Interviewer: The target is a phage tail assembly protein from Faecalibacterium: MEDKKLTLAPEVEEPETAEDTNELYIKFAKPYTFGDKTYTGIDLSGLEDVNGAVLKEAGRVVQKLNKGINPATVEMTMEYAVYMAHHVTNLPSDFFWGLRAPDLVSVKGAVVGFLYGGDGED

The starting antibody Fv, numbered sequentially along each chain, is: VH: EVQLVESGGGLVQPGGSLRLSCAASGFSISIHTMHWVRQAPGKGLEWVASIRPEKNERYYADSVKGRFTISADTSKNTAYLQMNSLRAEDTAVYYCAREEYFMGLAYWGQGTLVTVSS VL: DIQMTQSPSSLSASVGDRVTITCRASQSVYTRLAWYQQKPGKAPKLLIYSASRLESGVPSRFSGSRSGTDFTLTISSLQPEDFATYYCQQYYDYPWTFGQGTKVEIK

A model of the two together, with the target as the first chain:
């Protein structure tokens, strides 16, 4: 019997969820309503299956949206992160542009960290 | 260069079947959403179906649900539209198009004519 | 389903005229609206995406704008090659839907 310490006080030793070790799950600071649904987070684990064709296409799209951008900086843009998040979640780009700033920054951090941060498991 | 080439149109009797193909070159369809859009003679554009092969997600207009099936063969870089139980109102030019993400339908084929008539 | 109501259904204009075509969505589509040009016997060509952004290779005399659920395509100085049919299209939610089209004819 797991103790029921599931309360308003978050100071318990129980694990938060079955996904608390998933670095590609982004928990939002507050529930986010988009359309007729409310989201407490999103799962970016599909990034693990992205290949070079997707990366090339993301870069092409960012350059099309931002004419004259230095190609070397494309992978660090918010637009790139939004493309990647949409690609792997199938949520529309308006979903991401409507997120509160800290939550969108967390999404970008997960994308950038996955692509450039070196996976400690590898 | 991105190209989409439709084929398989023709004359068919009501109740018949036809399979359209959309051969893609210059990109891989596996990571894109492919669409079919039709235009009856002298009429406007009507979205018919879409497929995102990577996620195996398919969507259909109500006018074709249960009769049409969209599919893709990524090894041949080709999308298909299987049209069954065809009706006179299905007579149209059928275009294949690739969704440009954030940007609607930036790439279109030349179209293939389907005529459903006795 | 989201209905797209486009007006006018046709218009006549002369080279050099300013032409305005409007499109109204039955509910919010955010900026997920595109404008297409179609000439007889040809596939549609994307002109404007995201309500106001110009597709590559499209002349700057074309522009798009949004006010709520009302969208406008403007051709600032009509050229001979601009006589065509124009469609708006929402790509926010399935089923994707087009306006009924606006035929721009030479006067």
């Amino acid at each position: 019997m797991e103790d029921k310490k599931l309360t308003l006080a978050p100071e318990v030793e129980e694990p938060e969820t079955a996904e608390d070790t998933n670095e590609l799950y982004i928990k939002f600071a507050k529930p986010y309503t988009f359309g007729d649904k409310t989201y407490t987070g999103i799962d970016l684990s599909g990034l693990e299956d992205v290949n070079g064709a997707v990366l090339k296409e993301a870069g092409r799209v960012v350059q099309k949206l931002n004419k004259g951008i230095n190609p070397a900086t494309v992978e660090m843009t918010m637009e790139y992160a939004v493309y990647m998040a949409h690609h792997v979640t199938n949520l529309p780009s308006d979903f991401f542009w409507g997120l509160r700033a800290p939550d969108l920054v967390s999404v970008k951090g997960a994308v950038v960290g996955f692509l450039y941060g070196g996976d400690g498991e590898d | 260069e991105v190209q989409l080439v439709e084929s398989g149109g023709g004359l068919v009797q009501p109740g018949g079947s036809l399979r359209l193909s959309c051969a893609a070159s210059g990109f891989s369809i596996s990571i894109h959403t492919m669409h079919w859009v039709r235009q009856a003679p002298g009429k406007g554009l009507e979205w018919v179906a879409s497929i995102r092969p990577e996620k195996n997600e398919r969507y259909y207009a109500d006018s074709v649900k249960g009769r049409f099936t969209i599919s893709a063969d990524t090894s041949k870089n080709t999308a298909y539209l299987q049209m069954n139980s065809l009706r006179a109102e299905d007579t149209a030019v059928y275009y294949c198009a690739r969704e440009e993400y954030f940007m609607g339908l930036a790439y279109w084929g030349q179209g293939t004519l389907v005529t459903v008539s006795s | 389903d989201i209905q797209m109501t486009q007006s006018p259904s046709s218009l006549s204009a002369s080279v050099g005229d300013r032409v305005t075509i409007t499109c109204r969505a039955s509910q919010s589509v955010y900026t997920r609206l595109a404008w297409y040009q179609q000439k007889p016997g040809k596939a549609p060509k994307l002109l404007i995406y995201s309500a106001s952004r110009l597709e590559s290779g499209v002349p700057s005399r074309f522009s798009g704008s949004r006010s709520g659920t009302d969208f406008t395509l403007t051709i600032s100085s009509l050229q001979p090659e601009d006589f065509a049919t124009y469609y708006c299209q929402q790509y926010y939610d399935y089923p994707w839907t087009f306006g009924q089209g606006t035929k721009v004819e030479i006067k």

Designer: All structures and binding outcomes here are computer predictions, not measurements.

Interviewer: What do heavy-chain Y101Q, light-chain R32A and light-chain Y92L together do to affinity?

Designer: They reduce predicted affinity, and no reliable pose emerges. Heavy-chain Y101 rested against target Y83 and H86, light-chain R32 touched target P92 and hydrogen-bonded to S93, and light-chain Y92 grazed target F34. Their separate effects are unclear.

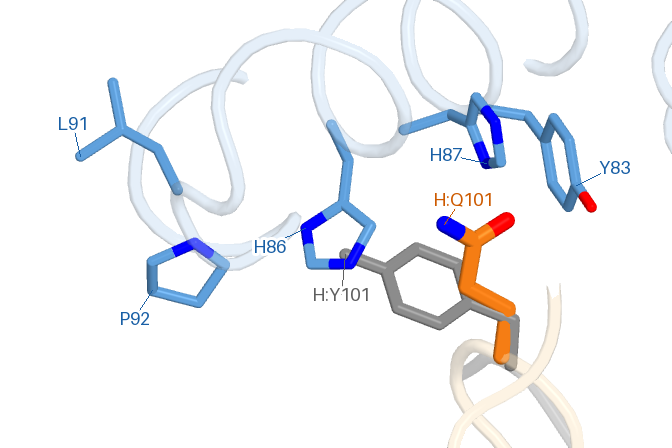
Heavy-chain Y101Q overlaid on the earlier pose near target Y83 and H86, with the old side chain gray, the new orange and target residues blue. In every panel, a dashed line is a polar contact in that particular model; the text goes by what most predictions agree on, which may be fewer bonds.

Interviewer: How does heavy-chain E100Y compare with the starting design?

Designer: It probably underperforms by a wide margin, with no dependable pose. This CDR-H3 glutamate formed salt bridges with target R60 and K64, which neutral tyrosine cannot replace.

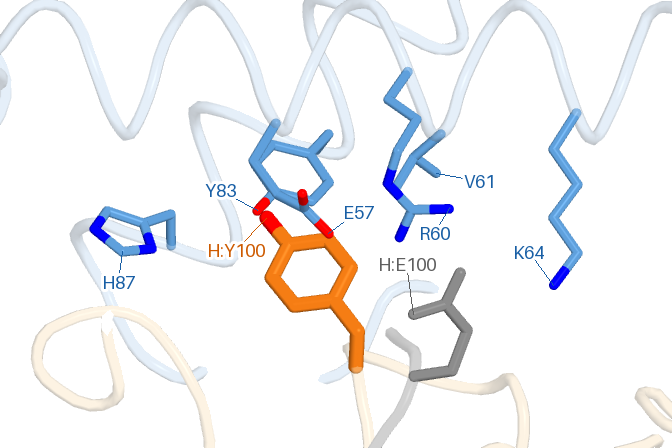
Heavy-chain E100Y overlaid on the earlier pose near target E57, R60 and K64.

Interviewer: Is the variant with heavy-chain Y101P, light-chain T31S and light-chain Y92F a stronger binder?

Designer: Yes, it is predicted to be stronger and becomes the current lead. Heavy-chain P101 packs against target V61 and Y83, where tyrosine met Y83 and H86. Light-chain T31 hardly reached target D94, but serine hydrogen-bonds to it, including through the backbone. Light-chain F92 turns a glancing contact into nonpolar packing on target F34 and P92. Any of these could contribute.

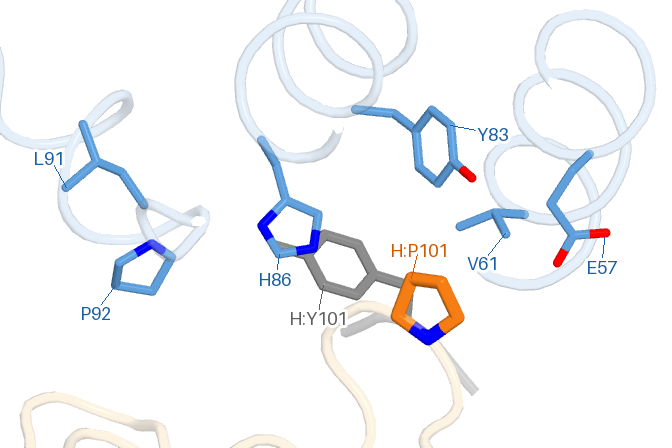
Heavy-chain Y101P beside target V61, Y83 and H86.

Interviewer: Do heavy-chain R52H and light-chain Y30G weaken or strengthen the association?

Designer: They weaken it greatly in the prediction, leaving the pose uncertain. Heavy-chain R52, in CDR-H2, hydrogen-bonded to target H87 and N90. Light-chain Y30, in CDR-L1, packed against target F34 and D94 and hydrogen-bonded to the G35 backbone. Histidine is shorter than arginine and glycine has no side chain, so both sites may suffer.

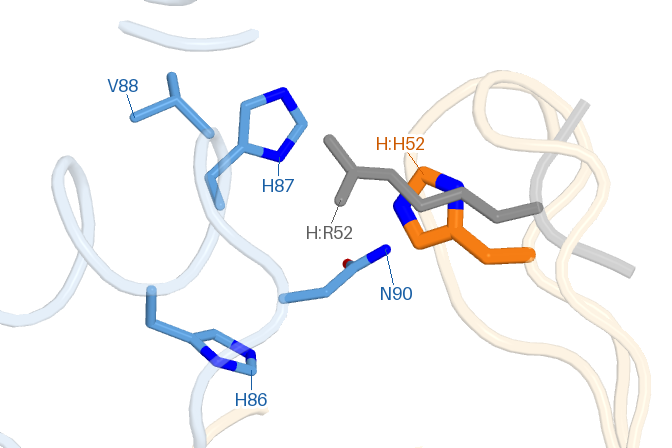
Heavy-chain R52H beside target H87 and N90.

Interviewer: Before I order heavy-chain H32Y with light-chain R32K, does the pair hurt binding?

Designer: No, it is predicted to help, giving a new current lead. Heavy-chain Y32 keeps histidine's packing against target E57 and adds a hydrogen bond. Light-chain K32 retains the salt bridge that arginine made with target D94 in the previous lead, and trades packing on P92 for a hydrogen bond to S93.

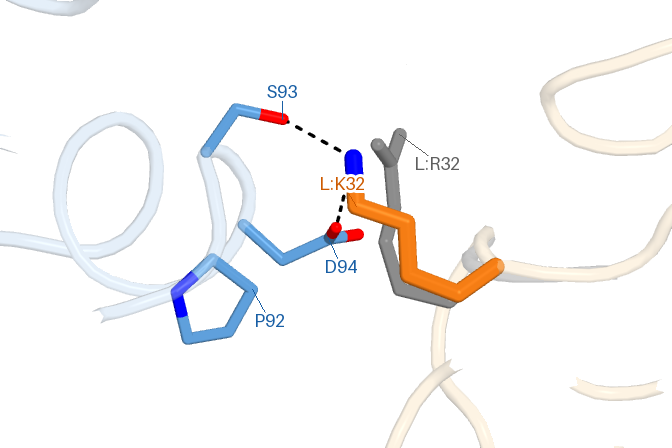
Light-chain R32K beside target P92, S93 and D94.

Interviewer: What does the reversal, heavy-chain Y32H, do to affinity?

Designer: It raises predicted affinity, and this becomes the current lead. Histidine still packs against target E57 but loses the hydrogen bond, so the contacts don't explain the gain. The reversal also isolates light-chain R32K as beneficial, since that alone separates this variant from the lead before the paired replacement.

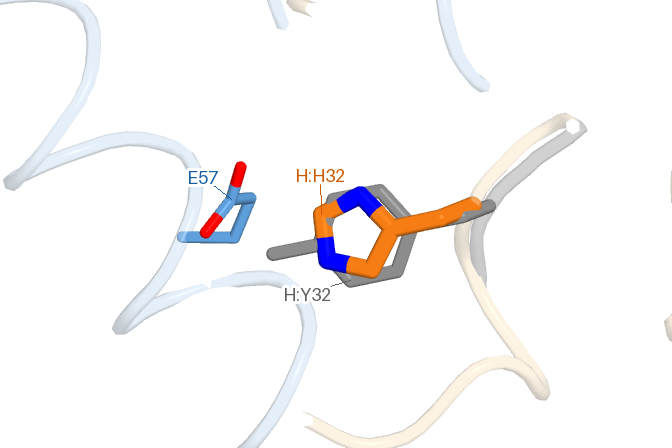
Heavy-chain Y32H beside target E57.

Interviewer: How does light-chain Y30L measure up against the current lead?

Designer: It probably falls far short, and its pose is unresolved. Leucine is hydrophobic, but lacks the ring that lay against target F34 and D94 and the hydroxyl that could bond to the G35 backbone. Like the glycine variant, this suggests tyrosine's particular shape and chemistry matter.

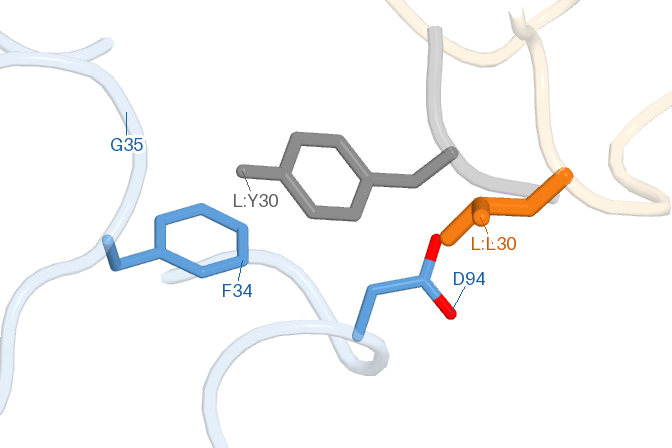
Light-chain Y30L beside target F34, G35 and D94.

Interviewer: Is heavy-chain R52D a stronger binder than the current lead?

Designer: No, it is predicted to be much weaker. Arginine packed against target H87 and hydrogen-bonded to its side chain, its backbone and N90. The short aspartate makes no lasting contact, probably lacking both reach and hydrogen-bond donors. Elsewhere, heavy-chain K55 gains packing on target N90, while heavy-chain F102 loses target V82.

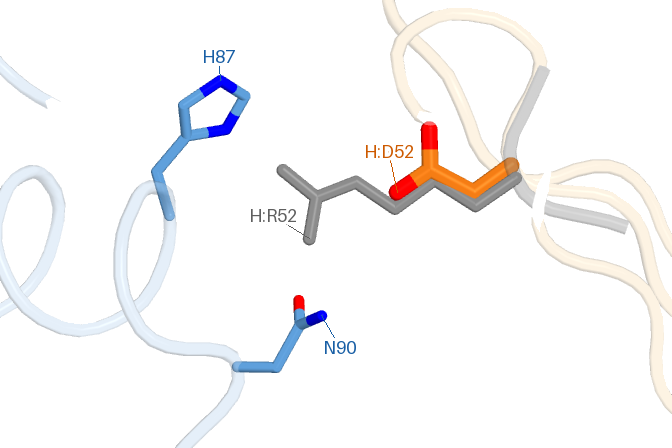
Heavy-chain R52D beside target H87 and N90.

Interviewer: Do heavy-chain T33S, heavy-chain E54K and light-chain K32F weaken or strengthen the association?

Designer: They weaken it sharply in the model, with no convincing pose. Heavy-chain T33 had no stable target contact, but heavy-chain E54 hydrogen-bonded to target H87, and its charge is now reversed. Phenylalanine cannot reproduce light-chain K32's bonds to target S93 and D94. Either loss could matter.

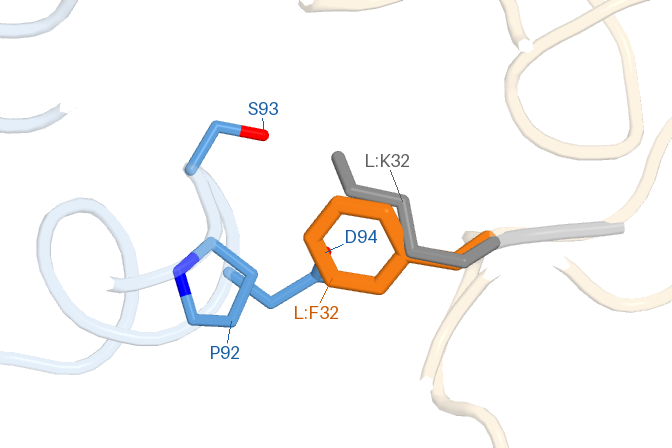
Light-chain K32F overlaid on the earlier pose near target P92, S93 and D94.

Interviewer: Would ordering light-chain S31R, Y49E and E55W together cost me binding?

Designer: Yes, predicted binding suffers badly, and the pose is unclear. On the light chain, S31 hydrogen-bonded to target D94, framework Y49 packed against target L65, and E55 paired with target K64. The variant adds bulk, puts charge beside a leucine and removes a salt bridge, so the cause is ambiguous.

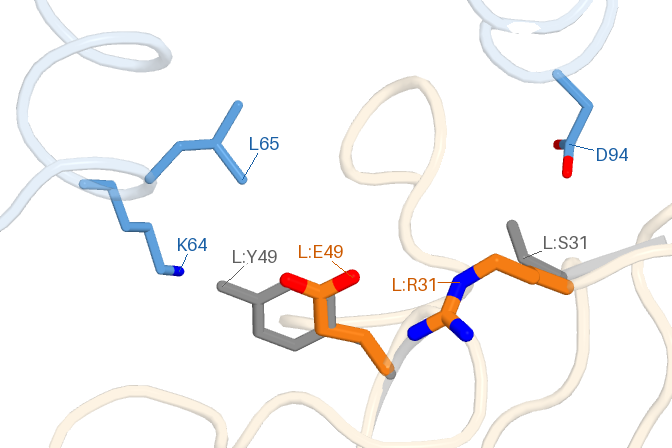
Light-chain S31R and Y49E overlaid on the earlier pose near target K64, L65 and D94.

Interviewer: What happens to affinity with heavy-chain E54S and light-chain F92G?

Designer: Predicted affinity drops steeply, without a trustworthy pose. Serine may be too short to keep heavy-chain E54's hydrogen bond to target H87, and glycine removes the CDR-L3 ring that packed against target F34. Neither is tested alone.

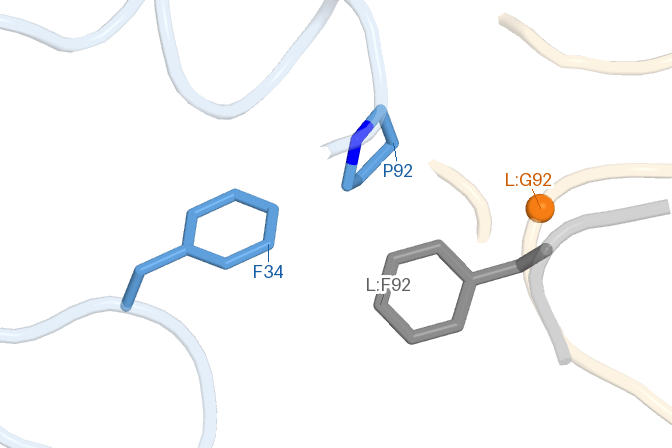
Light-chain F92G beside target F34 and P92.

Interviewer: How do heavy-chain H32F and R52E compare with the current lead?

Designer: Together they probably do far worse, and no clear pose forms. Phenylalanine replaces the histidine against target E57, while glutamate cannot donate arginine's hydrogen bonds around target H87 and N90. The aspartate result makes R52E a plausible cause, though H32F may contribute.

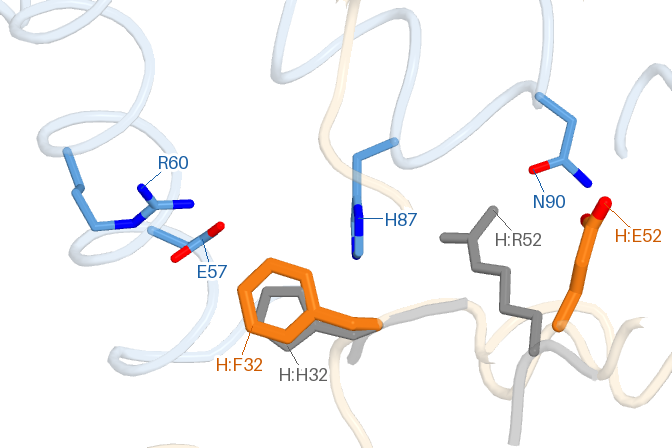
Heavy-chain R52E and H32F overlaid on the earlier pose near target E57, H87 and N90.

Interviewer: Does light-chain E55Q make a stronger binder?

Designer: No, it is expected to be far weaker, with no settled pose. This CDR-L2 glutamate formed a salt bridge with target K64. Glutamine is similar in size but neutral, suggesting that the charge itself matters.

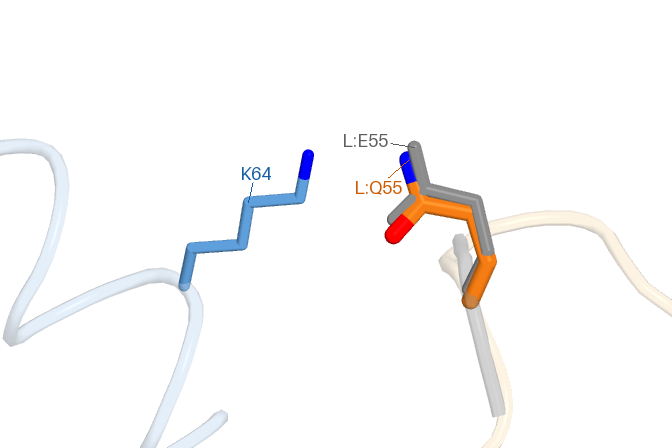
Light-chain E55Q overlaid on the earlier pose near target K64.

Interviewer: Does heavy-chain E100R weaken or strengthen the association?

Designer: It weakens the predicted association severely, and the pose is indeterminate. Arginine would remove a like-charge pairing with target E57, but bring positive charge to target R60 and K64. As with tyrosine, losing those salt bridges seems to dominate.

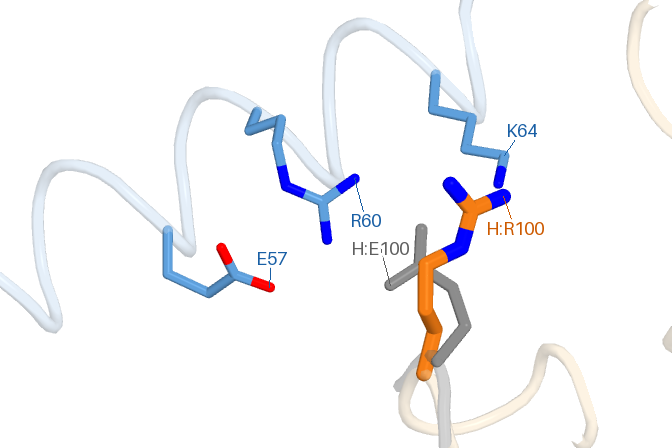
Heavy-chain E100R overlaid on the earlier pose near target E57, R60 and K64.

Interviewer: Which design comes out best overall?

Designer: The one carrying heavy-chain Y101P and light-chain T31S, R32K and Y92F. It is predicted to bind far better than the start, with moderate confidence in its interface: VH: EVQLVESGGGLVQPGGSLRLSCAASGFSISIHTMHWVRQAPGKGLEWVASIRPEKNERYYADSVKGRFTISADTSKNTAYLQMNSLRAEDTAVYYCAREEPFMGLAYWGQGTLVTVSS VL: DIQMTQSPSSLSASVGDRVTITCRASQSVYSKLAWYQQKPGKAPKLLIYSASRLESGVPSRFSGSRSGTDFTLTISSLQPEDFATYYCQQYFDYPWTFGQGTKVEIK

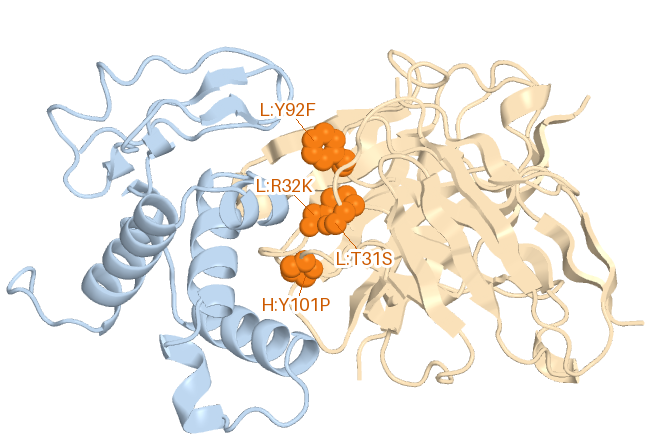
The final complex, with the target pale blue, the binder pale orange and side chains differing from the start as orange spheres.

Interviewer: What does this target want from a binder?

Designer: The predictions favor acidic side chains facing target R60 and K64, supplied by heavy-chain E100 and light-chain E55. They favor heavy-chain R52's long hydrogen-bond donor at target H87 and N90, and light-chain Y30 at target F34 and G35. Near target S93 and D94, lysine is preferred to arginine at light-chain 32, and beside target E57, histidine to tyrosine at heavy-chain 32.

Heavy-chain P101 and light-chain S31 and F92 are supported only as a group. Heavy-chain F102 and M103 cover the hydrophobic patch around target L65, though neither is varied. The predictions argue against neutralizing heavy-chain E100 or light-chain E55, shortening heavy-chain R52 or making it acidic, and removing the ring of light-chain Y30.